# Antibody Fv design against a DUF3846 domain-containing protein

Target sequence (residues unprefixed): MYALRIDPDATVTDLTLPATDAHIAIQEHVGCEAVDQGVYHRRAALHIHGNGLKLGLPQNLAAWALASAWRGMPLYPLAGPVVITGRTASGDMAALDNDLAQHAKAVAQTVRDTVSEWRERPPASNEAAIKELFAYAAHDVASSGQ

Starting Fv (heavy chain H: and light chain L:, each numbered sequentially): VH: EVQLQESGPSLVKPSQTLSLTCSVTGDSVFLQTWSWIRKFPGNKLEYMGYIDFDGSTNYHPSLKSRISITRDTSKNQYYLQLNSVTTEDTATYYCASLDGAVWGAGTTVTVSS VL: DIVLTQSPATLSVTPGDSVSLSCRASQSVYRSLHWYQQKSHESPRLLIKYASTLQSGIPSRFSGSGSGTDFTLSINSVETEDFGMYFCQQSTQLPYTFGGGTKLEIK

Folding the sequences together gives this model.
């Protein structure tokens, strides 16, 4: 079952989850027993550390930007590694569709590129930087008719 | 290309404050996560803590009462401050990116009277 | 704190040998286990993240395996530039911790 892991450093890793023990594999990649689920696109589910922000784990800027772009509004920050799977109309876990995987990879690349560009043009504040980045992420997911 | 460089004193007296600077070039310190790690004599590594992209910090619990990690985005630098040092704080100090992909060259700090 | 125990402490080999380095965690760290190399007078270099993901620019003779509490870094056909210290590090919970290291040295 095709899935992705987005890391706090904004790298993306392709995953093949086992059909029978996918939830165990997700726990291994997310790094906790108590995995939470966020649904921000009708065909995808984000699997998130259930206590990562309270434990002070590194925030996941790329996953946060992607989830916010899919939802269409800024969300609560996410922490730690995030696994993205597909989702059926009935809400069951499924292989991640290629178009949604491309959204995730584009947003992660945009995060890395934008931070690099800020060497030459620093943003005025954290809030301005986040707003700029989320606007780019929204554009990345909208280019496929989202 | 990202480069990190530590700077600061090589000798600090016990009970004083150790202050180190990490200068970041080739990438912005803005909206990134940066760490301090130290290596003791005998090759023992300790992850001291990090500053996250929103400015929040997370520290090793044994250091929490005397450590401070801060940043200055206008200078593209971040800093380590370690109060009330003892000879047990003698180590090589590294700044590093969160993922450990980029490290500074390291600076050796000796705590001695 | 999660204790990472690396074994052996020292591994003496001839170039061309294939070797395995062990890292054992005091509790499950899932796949959040990373491997670093540090040569004399150099900074640490990340080799493997999340148990098995080889970093860009690291030779394919390096590989990582394991999940939970038992992890292995493998070097297929050791080369002379591979000698030095190897550390594992966990990132499942604060404080992040390192193993005590394995020294890979020429026999």
């Amino acid at each position: 079952m095709y899935a992705l892991r987005i890391d706090p450093d904004a790298t993306v890793t392709d995953l093949t989850l086992p059909a029978t023990d996918a939830h165990i594999a997700i726990q291994e990649h997310v790094g906790c027993e108590a995995v939470d689920q966020g649904v921000y696109h009708r065909r995808a589910a984000l699997h998130i550390h259930g206590n990562g922000l309270k434990l002070g784990l590194p925030q996941n800027l790329a996953a946060w930007a992607l989830a916010s772009a899919w939802r269409g509004m800024p969300l609560y920050p996410l922490a730690g590694p995030v696994v993205i799977t597909g989702r059926t109309a009935s809400g069951d876990m499924a292989a991640l569709d290629n178009d949604l995987a491309q959204h995730a990879k584009a947003v992660a690349q945009t995060v890395r590129d934008t931070v690099s560009e800020w060497r030459e043009r620093p943003p005025a504040s954290n809030e301005a930087a986040i707003k700029e980045l989320f606007a780019y992420a929204a554009h990345d997911v909208a280019s496929s008719g989202q | 290309e990202v480069q990190l460089q530590e700077s600061g004193p090589s000798l600090v007296k016990p009970s004083q404050t150790l202050s180190l600077t990490c200068s970041v070039t080739g990438d912005s310190v803005f909206l990134q996560t940066w760490s301090w790690i130290r290596k003791f004599p005998g090759n023992k590594l300790e992850y001291m803590g990090y500053i996250d992209f929103d400015g929040s910090t997370n520290y090793h619990p044994s250091l929490k009462s005397r450590i401070s990690i801060t940043r200055d985005t206008s200078k593209n630098q971040y800093y380590l401050q370690l109060n009330s040092v003892t000879t047990e704080d003698t180590a090589t100090y590294y700044c590093a990116s969160l993922d450990g992909a980029v490290w500074g060259a390291g600076t050796t700090v000796t705590v001695s009277s | 704190d999660i204790v990472l125990t690396q074994s052996p402490a020292t591994l003496s080999v001839t170039p061309g040998d294939s070797v395995s380095l062990s890292c054992r965690a005091s509790q499950s760290v899932y796949r959040s286990l990373h491997w670093y190399q540090q040569k004399s007078h150099e900074s640490p270099r990340l080799l493997i993240k999340y148990a098995s993901t080889l970093q860009s620019g690291i030779p394919s003779r390096f590989s990582g395996s394991g999940s939970g509490t038992d992890f292995t870094l493998s070097i297929n056909s050791v080369e002379t530039e591979d000698f030095g210290m190897y550390f594992c590090q966990q990132s499942t919970q604060l404080p992040y911790t390192f193993g005590g290291g394995t020294k890979l040295e020429i026999k």

All structures and changes in binding described here were computed, not measured.

## Trial 1: L:R31M/L:Y96W

With L:R31M/L:Y96W, predicted affinity rose. In CDR-L1, L:Arg31 had held its positive charge near the target's Arg5. Methionine removed that pairing while keeping the backbone hydrogen bond to Glu28 and the packing against Glu28 and His29. In CDR-L3, L:Tyr96 had only grazed Leu57 and Pro58, whereas tryptophan rested against Pro58. Charge relief and better packing were both plausible contributors, but neither edit was tried alone. This design became the template, the running best on which further edits were made.

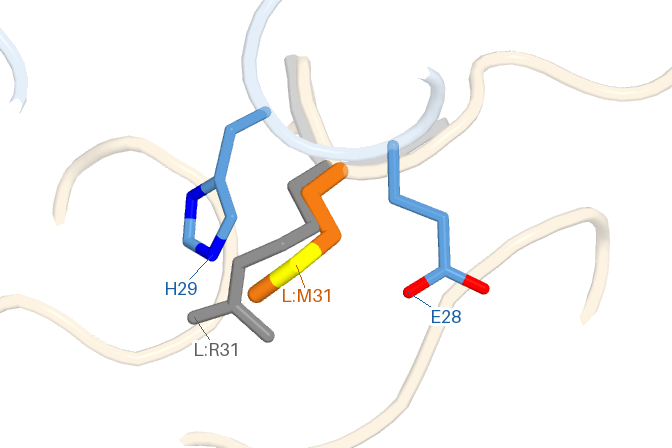
L:R31M beside Glu28 and His29, with the old side chain gray, the new one orange and target residues blue. Only one of the repeated predictions is pictured each time, with dashes for its possible hydrogen bonds; the text goes by what most predictions agree on, which may be fewer bonds.

## Trial 2: L:T53I

L:T53I was predicted to diminish binding. Threonine and isoleucine alike only brushed Arg5 and Thr13 from CDR-L2, so the local contacts explained little. Elsewhere, L:Lys49 lost its salt bridge to Asp7, H:Asp52 left Pro58, and H:Ser28 lost a backbone hydrogen bond to Val115. The larger, nonpolar side chain may have unsettled the fit near this polar patch. Threonine stayed.

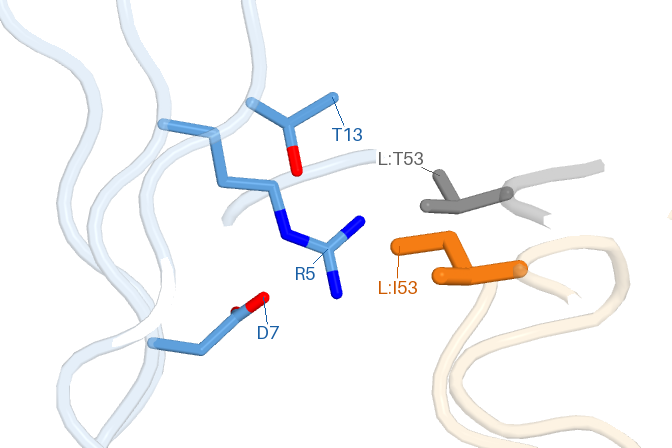
L:T53I with the target's Arg5, Asp7 and Thr13.

## Trial 3: H:S28P

The modelled interaction got weaker with H:S28P. In CDR-H1, H:Ser28 had lain against Val115 and Trp118 of a target helix, its backbone hydrogen-bonded to that of Val115. Proline, which restricts the backbone and has no amide hydrogen, kept only the Trp118 contact. Nearby H:Leu31 also lost Leu61 and Ile130, suggesting that the loop had shifted. L:Thr53 gained a hydrogen bond to Arg5, but the edit was dropped.

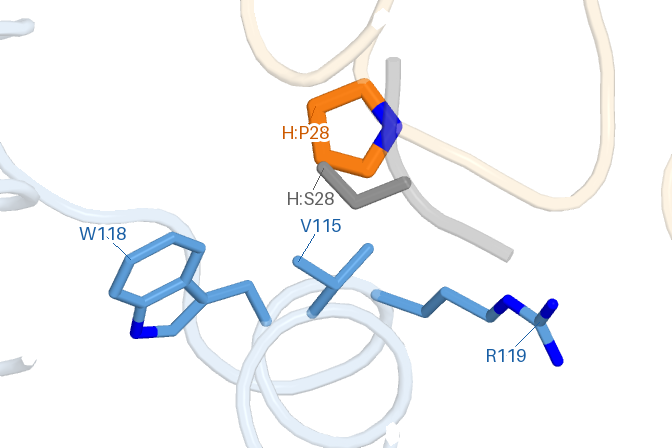
H:S28P with the target's Val115, Trp118 and Arg119.

## Trial 4: H:L98N

H:L98N was expected to hurt binding. Leucine in CDR-H3 had packed against Pro8 and Pro58, while asparagine made only glancing contact with Pro58. Proline rings offer a nonpolar surface, probably a poor partner for an amide. The H:Ser28 hydrogen bond also disappeared, as did the packing of H:Leu31 on Ile130 and H:Tyr50 on Pro58. The template kept leucine.

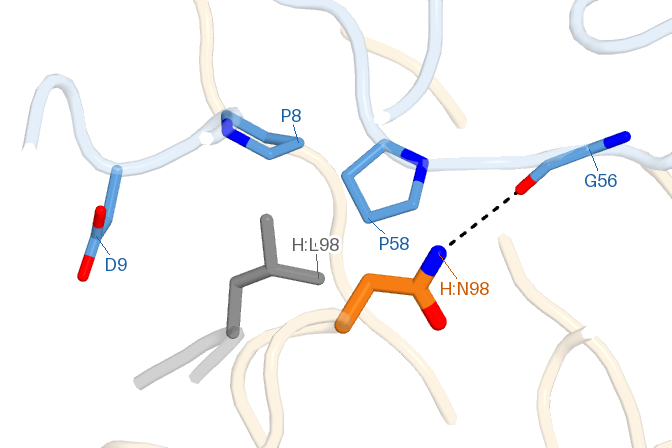
H:L98N with the target's Pro8, Asp9, Gly56 and Pro58.

## Trial 5: L:W96F

Predicted binding improved with L:W96F. Tryptophan had engaged Pro58 alone, but phenylalanine lay against Leu57 as well. With neither tryptophan's bulk nor the original tyrosine's hydroxyl, the plain ring seemed to fit this nonpolar stretch of loop more closely. L:Phe96 entered the template.

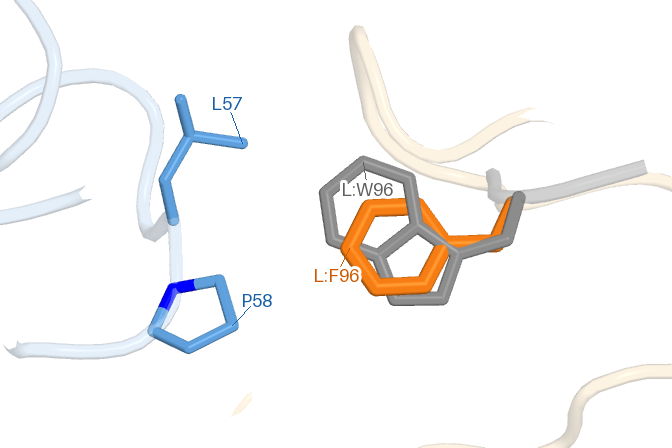
L:W96F with the target's Leu57 and Pro58.

## Trial 6: H:L31R/L:T53V

Predicted affinity fell sharply with H:L31R/L:T53V. The variant could not be placed on the target with confidence, so its contacts were unknown. H:Leu31 had occupied a hydrophobic patch formed by Leu61, Trp118, Ala129 and Ile130, while L:Thr53 had been peripheral. Burying a charge in that patch would be costly, which made arginine the likelier cause. However, isoleucine at L:53 had already been unfavorable, so valine may have contributed. Both edits were discarded.

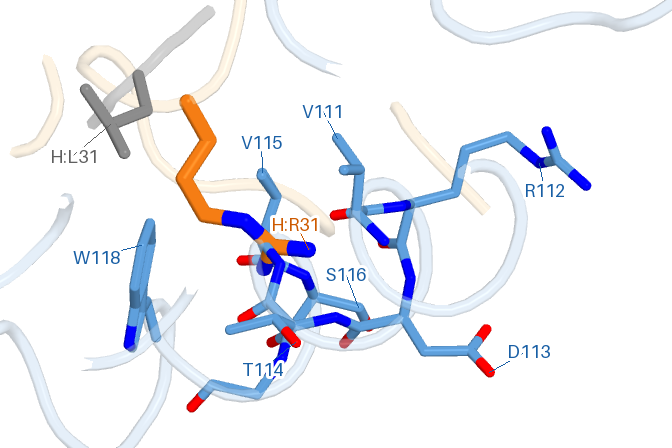
H:L31R, with the variant laid onto the earlier design's pose, beside target residues Val111 through Trp118.

## Trial 7: H:D99S

H:D99S was predicted to boost binding. In CDR-H3, H:Asp99 had pressed against the target's Asp9, bringing negative charges together. Serine kept the contact, shed the charge and formed a hydrogen bond to Asp9. Either the lost repulsion or the new bond could have accounted for the gain, and the edit was carried forward.

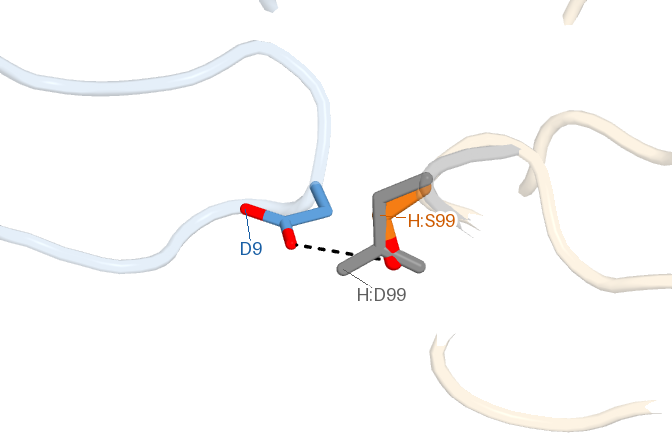
H:D99S with the target's Asp9.

## Trial 8: H:D52Q

H:D52Q left predicted binding essentially unchanged. In CDR-H2, H:Asp52 had packed against Gln59 and hydrogen-bonded to its backbone. The longer glutamine did the same, adding a hydrogen bond to the Leu57 backbone and contact with Pro58. Those additions brought no clear benefit, perhaps because ordering a flexible side chain has its own cost. Aspartate remained.

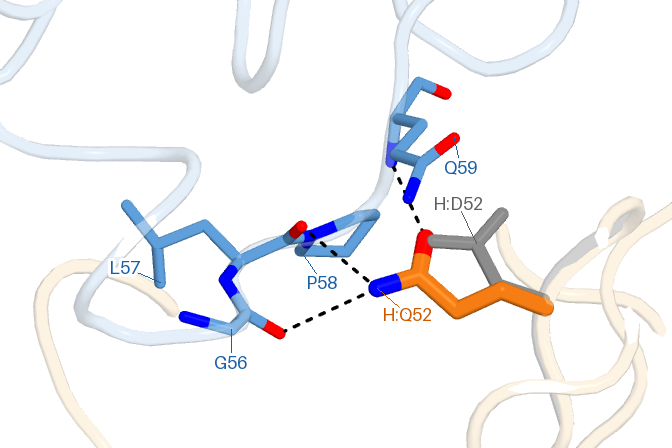
H:D52Q with the target's Gly56, Leu57, Pro58 and Gln59.

## Trial 9: H:S28R/H:F30Y

Together, H:S28R/H:F30Y reduced predicted binding. Arginine still touched Trp118 but gave up serine's packing and backbone hydrogen bond with Val115. H:Phe30 had spread across Trp118, Pro123, Ser125 and Asn126, of which tyrosine retained only Pro123. H:Leu31 also came away from Ile130, and L:Phe96 from Pro58. Either edit could have displaced CDR-H1, and neither was kept.

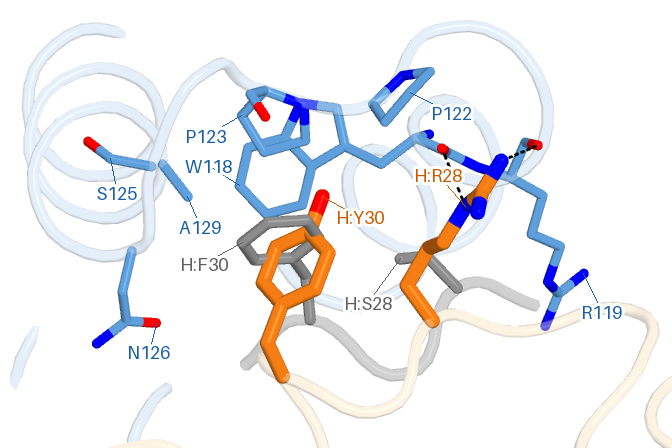
H:S28R/H:F30Y with target residues including Trp118, Pro123, Ser125 and Asn126.

## Trial 10: H:S28R

On its own, H:S28R also weakened the modelled interaction. Arginine found no stable partner, and its neighbors loosened: H:Phe30 left Trp118, H:Leu31 left Ile130 and H:Gln32 left Val115. A new hydrogen bond from the H:Gly26 backbone to Arg119 did not compensate. Arginine was therefore unfavorable even without H:F30Y, whose own effect remained unknown. The template stood.

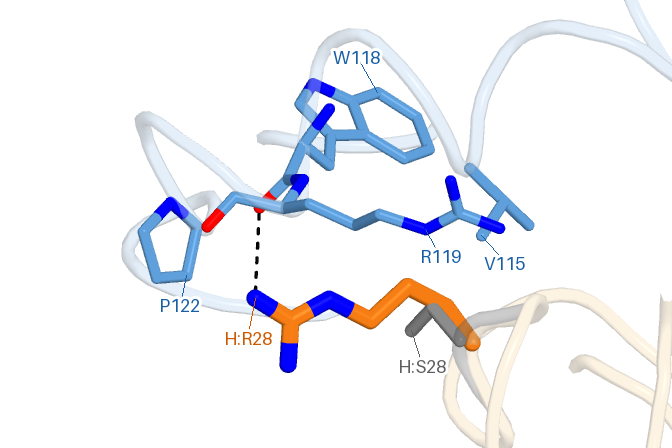
H:S28R with the target's Val115, Trp118, Arg119 and Pro122.

## Trial 11: H:S99F

H:S99F was expected to make little difference to binding. Phenylalanine gave up serine's hydrogen bond and packing with Asp9 and merely skimmed Pro58. That this cost so little suggested that H:D99S had helped mainly by removing a negative charge. Serine was retained.

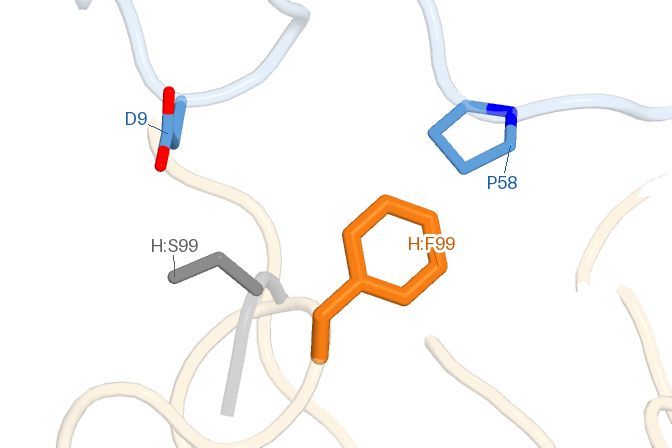
H:S99F with the target's Asp9 and Pro58.

## Trial 12: H:S28F

Predicted affinity fell with H:S28F. The ring reached Trp118 and Pro123, but the packing and backbone hydrogen bond with Val115 were gone. H:Asp27 also lost Val115, and H:Leu31 lost Leu61 and Ile130. Proline, arginine and phenylalanine had each broken the same bond and loosened H:Leu31, so the loop probably needed a small, unconstrained residue here. The edit was not adopted.

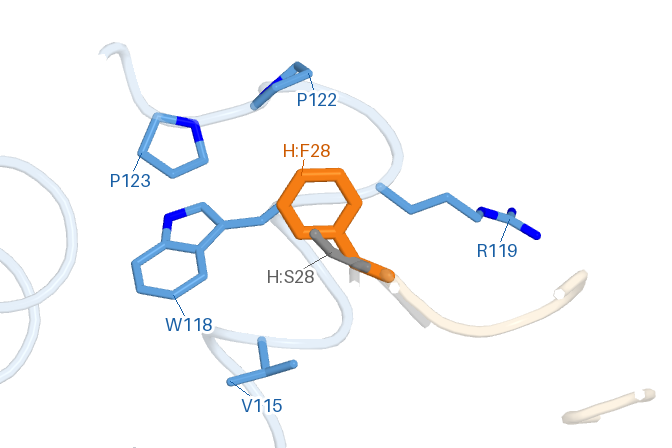
H:S28F with target residues including Val115, Trp118 and Pro123.

## Trial 13: H:D52I

H:D52I was predicted to diminish binding. Isoleucine still packed against Gln59, but its side chain could not hydrogen-bond to the backbone there. Since neutral glutamine had been tolerated, the position appeared to need a polar group more than a charge. The template kept aspartate.

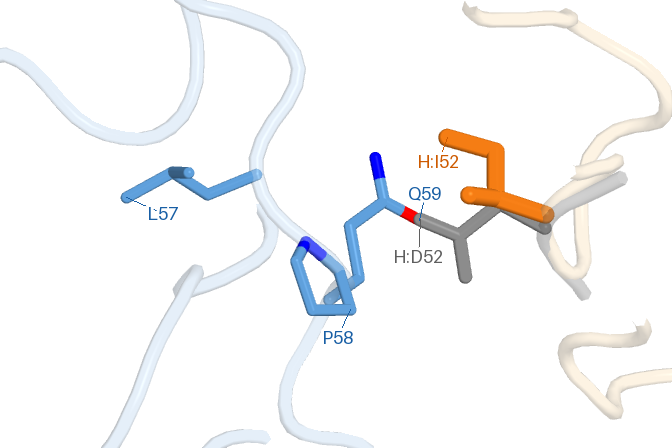
H:D52I with the target's Leu57, Pro58 and Gln59.

## Trial 14: H:S56T

Predicted binding was about the same after H:S56T. Both residues sat at the edge of the interface in CDR-H2, scarcely reaching Gln59, so the extra methyl group had little to act on. The edit was left out.

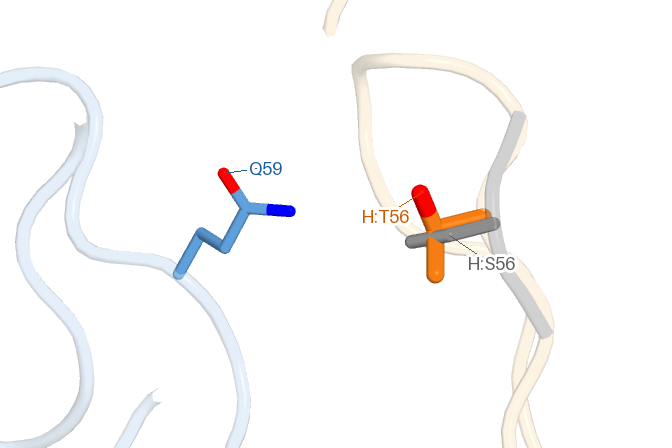
H:S56T with the target's Gln59.

## The final design and what the target wants

The best design came from trial 7 and differed from the start by L:R31M/L:Y96F/H:D99S. Its predicted binding was greatly improved, and its interface was modelled with confidence.

Final sequence: VH: EVQLQESGPSLVKPSQTLSLTCSVTGDSVFLQTWSWIRKFPGNKLEYMGYIDFDGSTNYHPSLKSRISITRDTSKNQYYLQLNSVTTEDTATYYCASLSGAVWGAGTTVTVSS VL: DIVLTQSPATLSVTPGDSVSLSCRASQSVYMSLHWYQQKSHESPRLLIKYASTLQSGIPSRFSGSGSGTDFTLSINSVETEDFGMYFCQQSTQLPFTFGGGTKLEIK

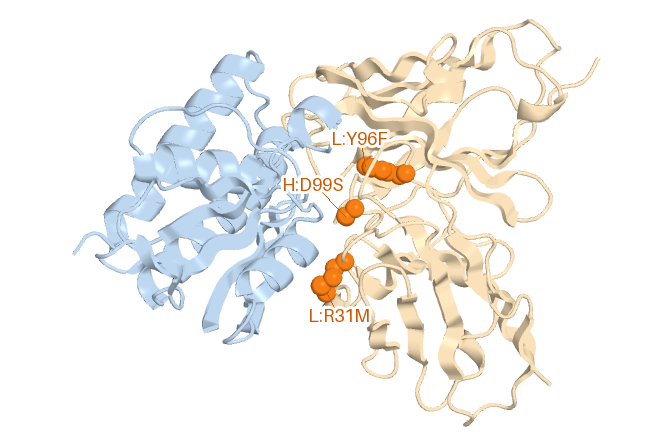
The final complex, with the target pale blue, the binder pale orange and side chains that differ from the start as orange spheres.

The predictions favored a CDR-H1 seated closely against Val115 and Trp118, with small H:Ser28 preserving the backbone hydrogen bond, aromatic H:Phe30 beside it and H:Leu31 in the hydrophobic patch, although the last two were changed only in paired edits. Around Pro58 they favored nonpolar side chains, H:Leu98 and L:Phe96, with a hydrogen-bonding residue at H:52 for the Gln59 backbone. Uncharged residues suited H:99 opposite Asp9 and, less certainly, L:31 near Arg5.

Other contacts persisted but were never varied: L:Lys49 paired with Asp7 and Asp9, H:Phe53 lay against Leu61 and Trp64, and H:Tyr50 and H:Asn58 hydrogen-bonded to the Gly56 backbone.

The predictions argued against like charges facing each other, bulk or proline at H:28, an amide at H:98, isoleucine at H:52 or L:53, and probably a charge at H:31.